Target: a peptidoglycan-binding domain-containing protein from Streptomyces, possibly a single domain of it: MARSESVYDLVAMNLGLDTYEAGNVQQWLMRYWRYAGPLNGVLGPDSWMAFQGCLKARWSYTGAINGEVRSDTVSALQRMLAARRGYTGPIDGVPGTATQAAFKRFASGDGPTAADC

Starting nanobody, numbered sequentially along the chain: QVQLVETGGGLVQAGGSLRLSCAASGNISSMKVLGWFRQAPGKQRELVAAILSDGSTNYADSVKGRFTISRDNTKGSVYLQMNSLKPEDTAVYYCAASSTYVLGPDSSYWGRGTQVTVSS

Predicted structure:
Amino acid sequence: MARSESVYDLVAMNLGLDTYEAGNVQQWLMRYWRYAGPLNGVLGPDSWMAFQGCLKARWSYTGAINGEVRSDTVSALQRMLAARRGYTGPIDGVPGTATQAAFKRFASGDGPTAADC
Amino acid sequence: QVQLVETGGGLVQAGGSLRLSCAASGNISSMKVLGWFRQAPGKQRELVAAILSDGSTNYADSVKGRFTISRDNTKGSVYLQMNSLKPEDTAVYYCAASSTYVLGPDSSYWGRGTQVTVSS
């Protein structure tokens, strides 16, 4: 019985990443941030909990590690993207098109690195 | 509390079009994301399209170029225009709203769904 599969599929908003890009992020989270879920190209709550761990360690995220992507998670992501991937928009906690474009740069090409967190 | 009701489903021949509507009651203005998911028999529920509060959109690869999500903040409605329908689009379609930027089971509201059936 695939008892929790549908729950993870319901969390399918990758903040603009396609499945390849999201898979790259999941591999990086698995390697460095204790992600233990599937490499399925869908950033679900477990993926976001691992990412929040990175953002808490290096990018001033002060919220709970709970997999809920609210303005505080997005602000920390924007700080990382500003420092590491050329995000030039405001640190406003809203993942608009400029944030999504920078997030795609983070997830594609050479991909995320250990230095990003 | 938000209640979501989908309409516009039905039977359509391949190549045809449908427009799904989702009427929201309650305080929709605080929602960060509105979206459409679908579930075919024996398959997992999957994202079809989402629209954020700033108007930016995301689509599943399988529907890009054929489906368009939109919202009307005045009416508290969200829509899915589905063109060039294929038999593999057959599913129950669910409207969803979330108070967070990622639609999830604990932060989201779901409609009961509307059946879309595409015959060959």

All structures and binding effects here are model predictions, and experiments might show something different.

## Step 1: position 101

Changing tyrosine 101 to arginine in CDR3 left the predicted advantage with the starting design, which remained the reference. Tyr101 had made a backbone-to-backbone hydrogen bond with target Val69 and rested against Val69, Val74 and Pro95. The variant could not be placed reliably, perhaps because a charged chain suited this nonpolar patch poorly.

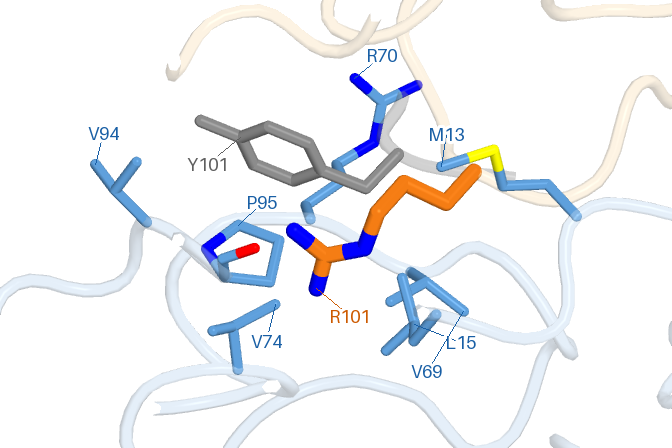
Tyrosine 101 to arginine, overlaid on the earlier pose near Val69, Val74 and Pro95, with the old side chain gray, the new one orange and target residues blue. In every panel, a dashed line is a polar contact in that particular model; the description keeps to bonds found in a majority of the models.

## Step 2: position 56

With serine 56 changed to glycine, the modelled interaction lost strength against the reference. This CDR2 serine had hydrogen-bonded to target Gln100, and the variant had no dependable pose. Losing the hydroxyl and loosening the loop may both have contributed.

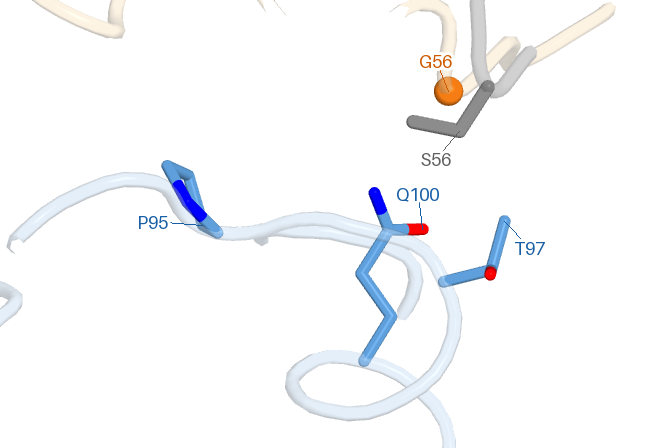
Serine 56 to glycine, beside target Pro95, Thr97 and Gln100.

## Step 3: position 104

Predicted engagement intensified on changing glycine 104 to methionine, and this variant became the reference. The CDR3 glycine had made no lasting contact, whereas methionine reached target Gly44 and Pro45, plausibly supplying missing nonpolar surface. The pose also shifted: binder Asp54 met target Val94, while Ser99 gained a backbone hydrogen bond to target Arg70 and Tyr101 settled against that arginine.

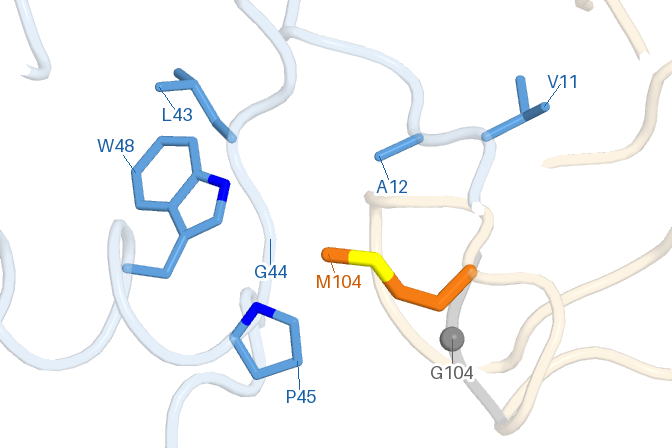
Glycine 104 to methionine, near target Gly44, Pro45 and Trp48.

## Step 4: position 52

Changing leucine 52 to isoleucine in CDR2 increased computed affinity and was carried forward. Leucine had touched target Met13 and Pro95; isoleucine kept only Pro95. In CDR3, Thr100 and Tyr101 gained contact with target Glu68 and Val69 respectively, while Val102 left target Ala12. The benefit may have come from this resettling, since the local contacts did not explain it.

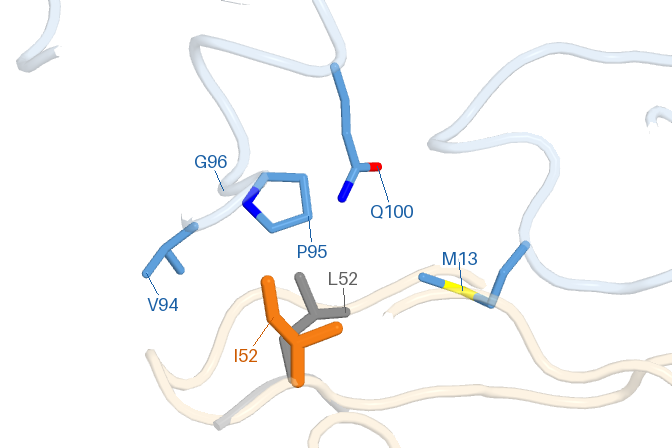
Leucine 52 to isoleucine, near target Met13 and Pro95.

## Step 5: position 102

The binder with valine 102 changed to asparagine was predicted to engage the target far more tightly and became the reference. Asparagine preserved valine's contact with target Val69 and added hydrogen bonds to the backbone of Gly67 and Val69. Its amide probably satisfied exposed backbone groups in this loop, which valine's side chain could not do. Binder Met104 also gained contact with target Gly67 and Glu68, while Thr100 lost Glu68.

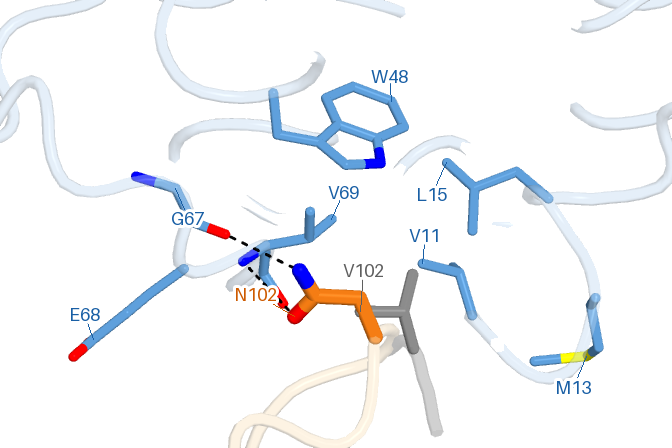
Valine 102 to asparagine, beside target Gly67, Glu68 and Val69.

## Step 6: positions 56, 100 and 103

Three substitutions, serine 56 to threonine, threonine 100 to glycine and leucine 103 to phenylalanine, together enhanced predicted affinity and were all retained.

Ser56 had by then been hydrogen-bonding to both the side chain and backbone of target Thr97; threonine kept the backbone bond and added contact with Gly96. Thr100 had rested on target Arg70, while glycine only skimmed Val69 and Arg70. Phe103 grazed target Val11 and Met13, where leucine had made no stable contact. Elsewhere, binder Ser107 gained a hydrogen bond to target Glu68, and framework Gln44 left target Ser6. No single substitution could be credited.

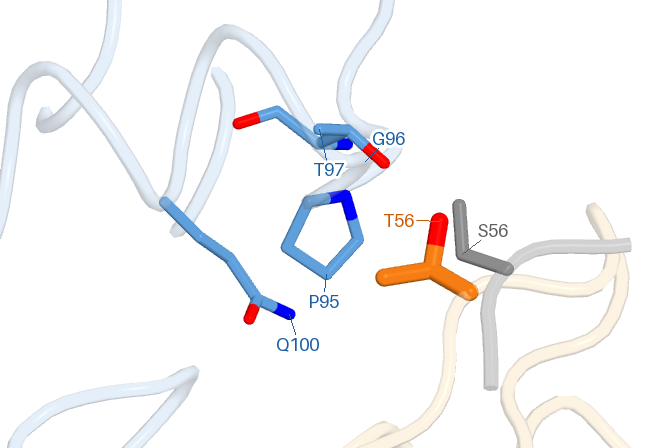
Serine 56 to threonine, near target Gly96, Thr97 and Gln100.

## Step 7: position 104

Changing methionine 104 to glutamate gave the reference a large predicted advantage. Methionine had lain against target Pro45, Gly67 and Glu68, and the variant found no reliable pose. A carboxylate there would likely sacrifice nonpolar contact and repel Glu68.

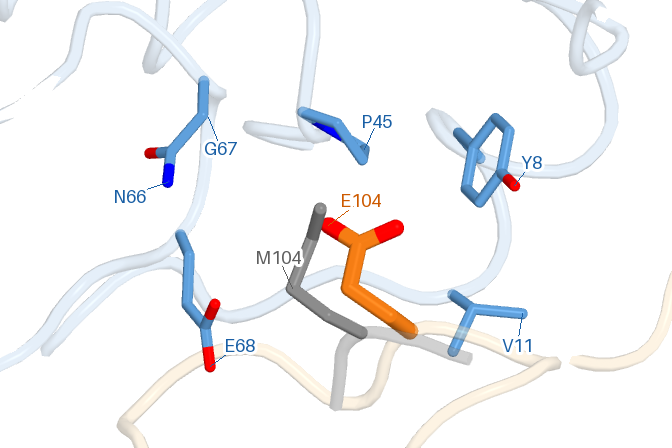
Methionine 104 to glutamate, overlaid on the earlier pose near target Pro45, Gly67 and Glu68.

## Step 8: position 102

The modelled interaction weakened when asparagine 102 was changed to threonine. Threonine still touched target Val69 but lost the contact with Met13 and the hydrogen bonds to the Gly67 and Val69 backbone, although binder Val33 picked up Met13. Like valine, threonine is short and branched, suggesting that the site needed the amide's reach and geometry more than polarity alone.

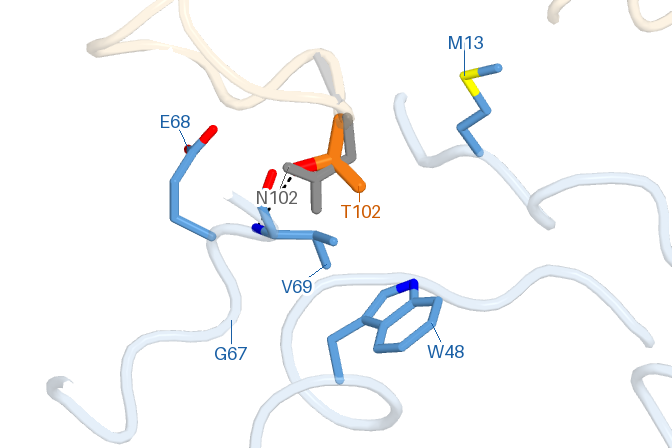
Asparagine 102 to threonine, near target Met13, Gly67 and Val69.

## Step 9: position 103

Predicted engagement waned sharply with phenylalanine 103 changed to glutamate. The ring's light contact with target Val11 and Met13 gave way to glutamate lying against Leu10, and binder Ser107 lost its bond to target Glu68. Placing a charge along this hydrophobic stretch was probably costly, even though phenylalanine had touched it so little.

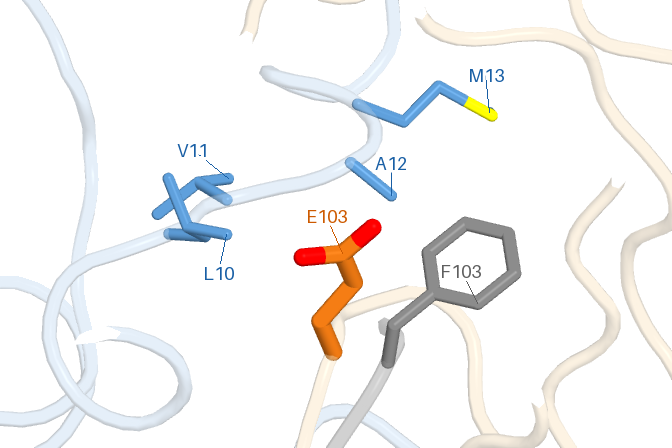
Phenylalanine 103 to glutamate, beside target Leu10, Val11 and Met13.

## Step 10: position 56

Changing threonine 56 to glycine greatly decreased computed affinity. Contact with target Gly96 and the bond to the Thr97 backbone disappeared, leaving glycine just brushing Thr97 and Gln100. Binder Asn58 gained a hydrogen bond to the target Gly16 backbone, but Ser107 lost its bond to Glu68. Together with step 2, this suggested that a small hydroxyl-bearing side chain helped anchor CDR2.

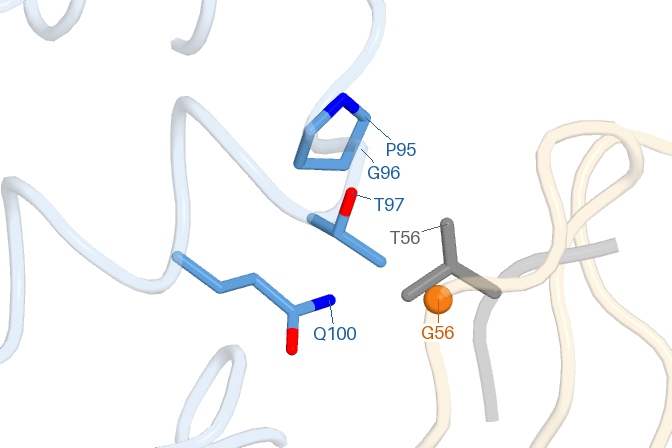
Threonine 56 to glycine, beside target Gly96, Thr97 and Gln100.

## Step 11: positions 50, 56 and 101

The binder combining alanine 50 to leucine, threonine 56 to serine and tyrosine 101 to lysine was predicted to engage far less tightly than the reference. It had no trustworthy pose. In the reference, Ala50 touched target Met13, Thr56 held Gly96 and Thr97, and Tyr101 spanned Val69, Arg70, Val74 and Pro95. Lysine may have repeated arginine's mismatch from step 1, but the three effects could not be separated.

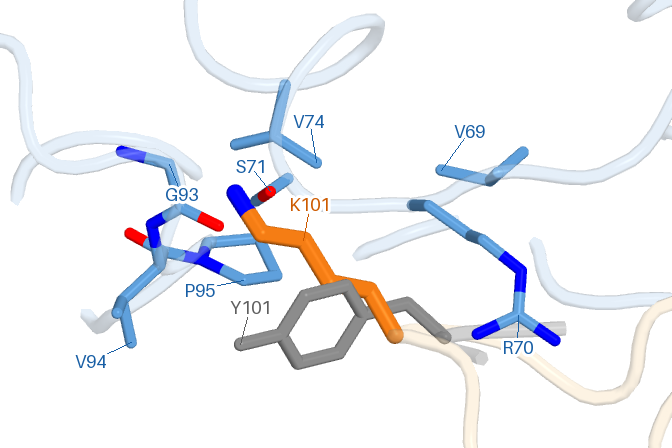
Tyrosine 101 to lysine, overlaid on the earlier pose near target Val69, Arg70, Val74 and Pro95.

## Step 12: position 58

The substitution of asparagine 58 to arginine in CDR2 strongly reduced predicted affinity. Arginine kept the hydrogen bond to target Gln100 but exchanged contact with Met13 for Gly16. Nearby, binder Thr56 lost its hold on target Gly96 and Thr97, so the longer side chain may have pushed the loop out of place.

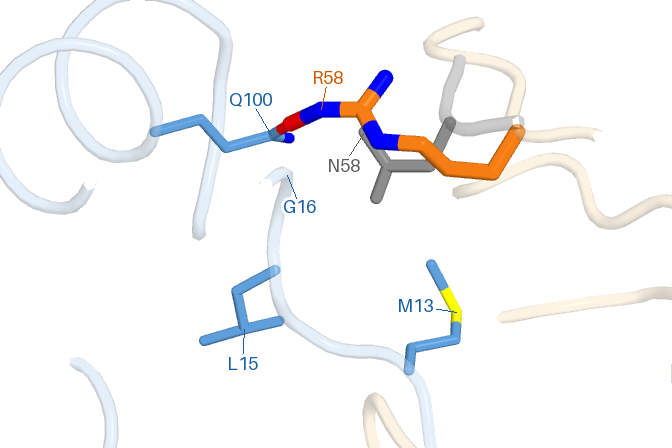
Asparagine 58 to arginine, near target Met13, Gly16 and Gln100.

## Step 13: position 99

Changing serine 99 to glutamine in CDR3 produced roughly a tie in predicted binding, and the reference stood. Serine had hydrogen-bonded to target Arg70 through both backbone and side chain, whereas glutamine made only glancing contact. Those bonds apparently added little, perhaps because water could replace them.

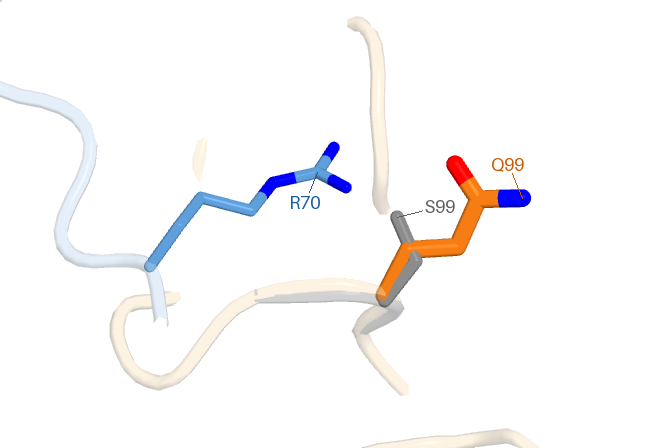
Serine 99 to glutamine, beside target Arg70.

## Step 14: position 101

With tyrosine 101 changed to isoleucine, the modelled interaction lost much of its strength. The pose shifted, and isoleucine lay against target Asp46, away from tyrosine's site at Val69, Arg70, Val74 and Pro95. Binder Thr56 also lost its bond to target Thr97. Since neither charged nor aliphatic replacements held this site, the broad aromatic side chain probably mattered beyond simple hydrophobicity.

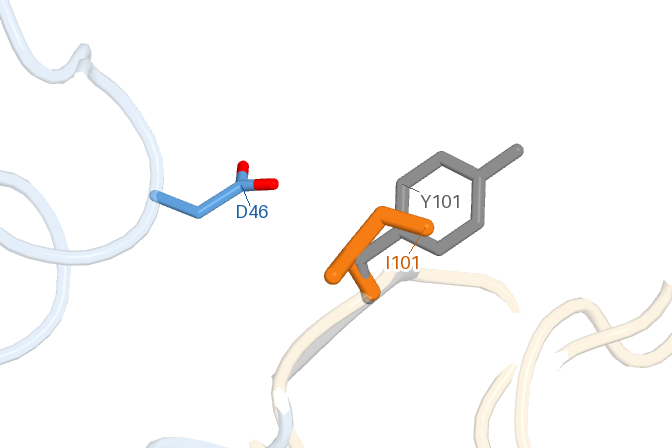
Tyrosine 101 to isoleucine, with the old binder overlaid on the new pose near target Asp46.

## Step 15: positions 33, 58 and 105

Predicted engagement fell steeply when valine 33 to isoleucine, asparagine 58 to serine and proline 105 to tyrosine were combined. No credible pose emerged. Val33 in CDR1 had grazed target Met13, Asn58 had touched Met13 and bonded to Gln100, and Pro105 had rested against target Tyr8. A shorter reach at 58 or a reshaped CDR3 could have contributed, but no substitution was isolated.

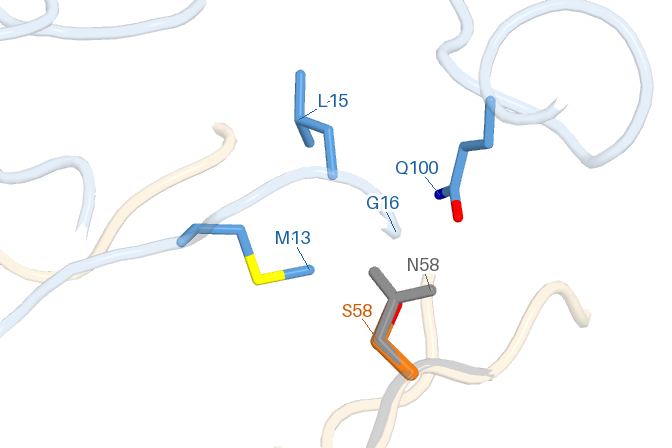
Asparagine 58 to serine, overlaid on the earlier pose near target Met13 and Gln100.

## Step 16: position 107

Changing serine 107 to arginine in CDR3 greatly decreased computed affinity. Serine had hydrogen-bonded to target Glu68. Arginine instead formed a salt bridge with target Asp46 and touched Met49 in a different pose. That ion pair apparently could not compensate for abandoning the earlier arrangement.

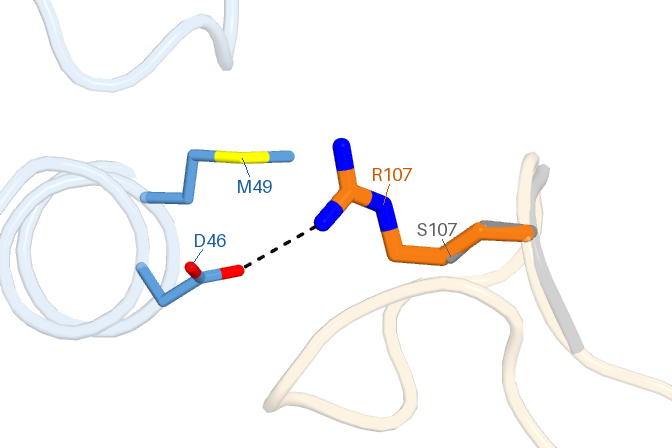
Serine 107 to arginine, with the old binder overlaid on the new pose near target Asp46 and Met49.

## The design and its target

The best design overall came from step 6 and carried Ile52, Thr56, Gly100, Asn102, Phe103 and Met104. It was predicted to bind far better than the start, with a confidently modelled interface.

Final sequence: QVQLVETGGGLVQAGGSLRLSCAASGNISSMKVLGWFRQAPGKQRELVAAIISDGTTNYADSVKGRFTISRDNTKGSVYLQMNSLKPEDTAVYYCAASSGYNFMPDSSYWGRGTQVTVSS

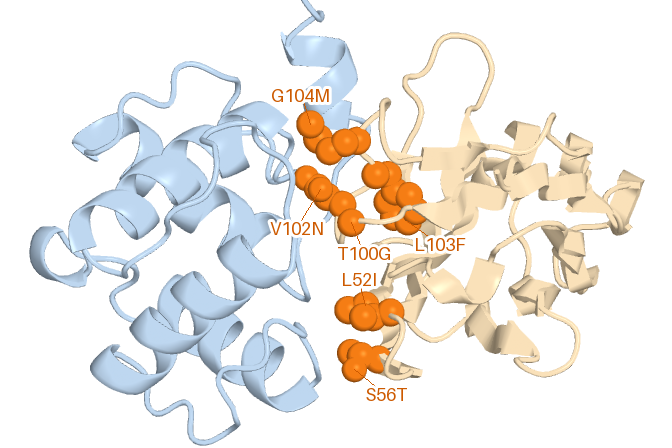
The whole final complex, with the target pale blue, the binder pale orange and side chains differing from the start as orange spheres.

The predictions favored a CDR3 fitted along the target loop from Gly67 to Arg70. That meant tyrosine at binder position 101 to cover target Val69, Val74 and Pro95, asparagine at 102 to bond with the loop's backbone, and methionine at 104 against Pro45 and Glu68. Position 103 preferred a nonpolar residue to glutamate, and 107 a small serine beside target Glu68 to arginine. Position 99 tolerated glutamine.

In CDR2, they favored isoleucine at 52 against target Pro95, a small hydroxyl-bearing residue at 56 for Thr97, and asparagine at 58 between Met13 and Gln100. Framework Phe37, Gln44 and Trp110 covered target Leu10 and Val11, and Asp61 met target Asp18 and Thr19, though none was varied.

The predictions argued against glycine at 56, threonine or valine at 102, replacing Tyr101, and introducing glutamate at 103 or 104 or arginine at 58 or 107. Overall, they favored uncharged side chains that matched the target's nonpolar patches and exposed backbone.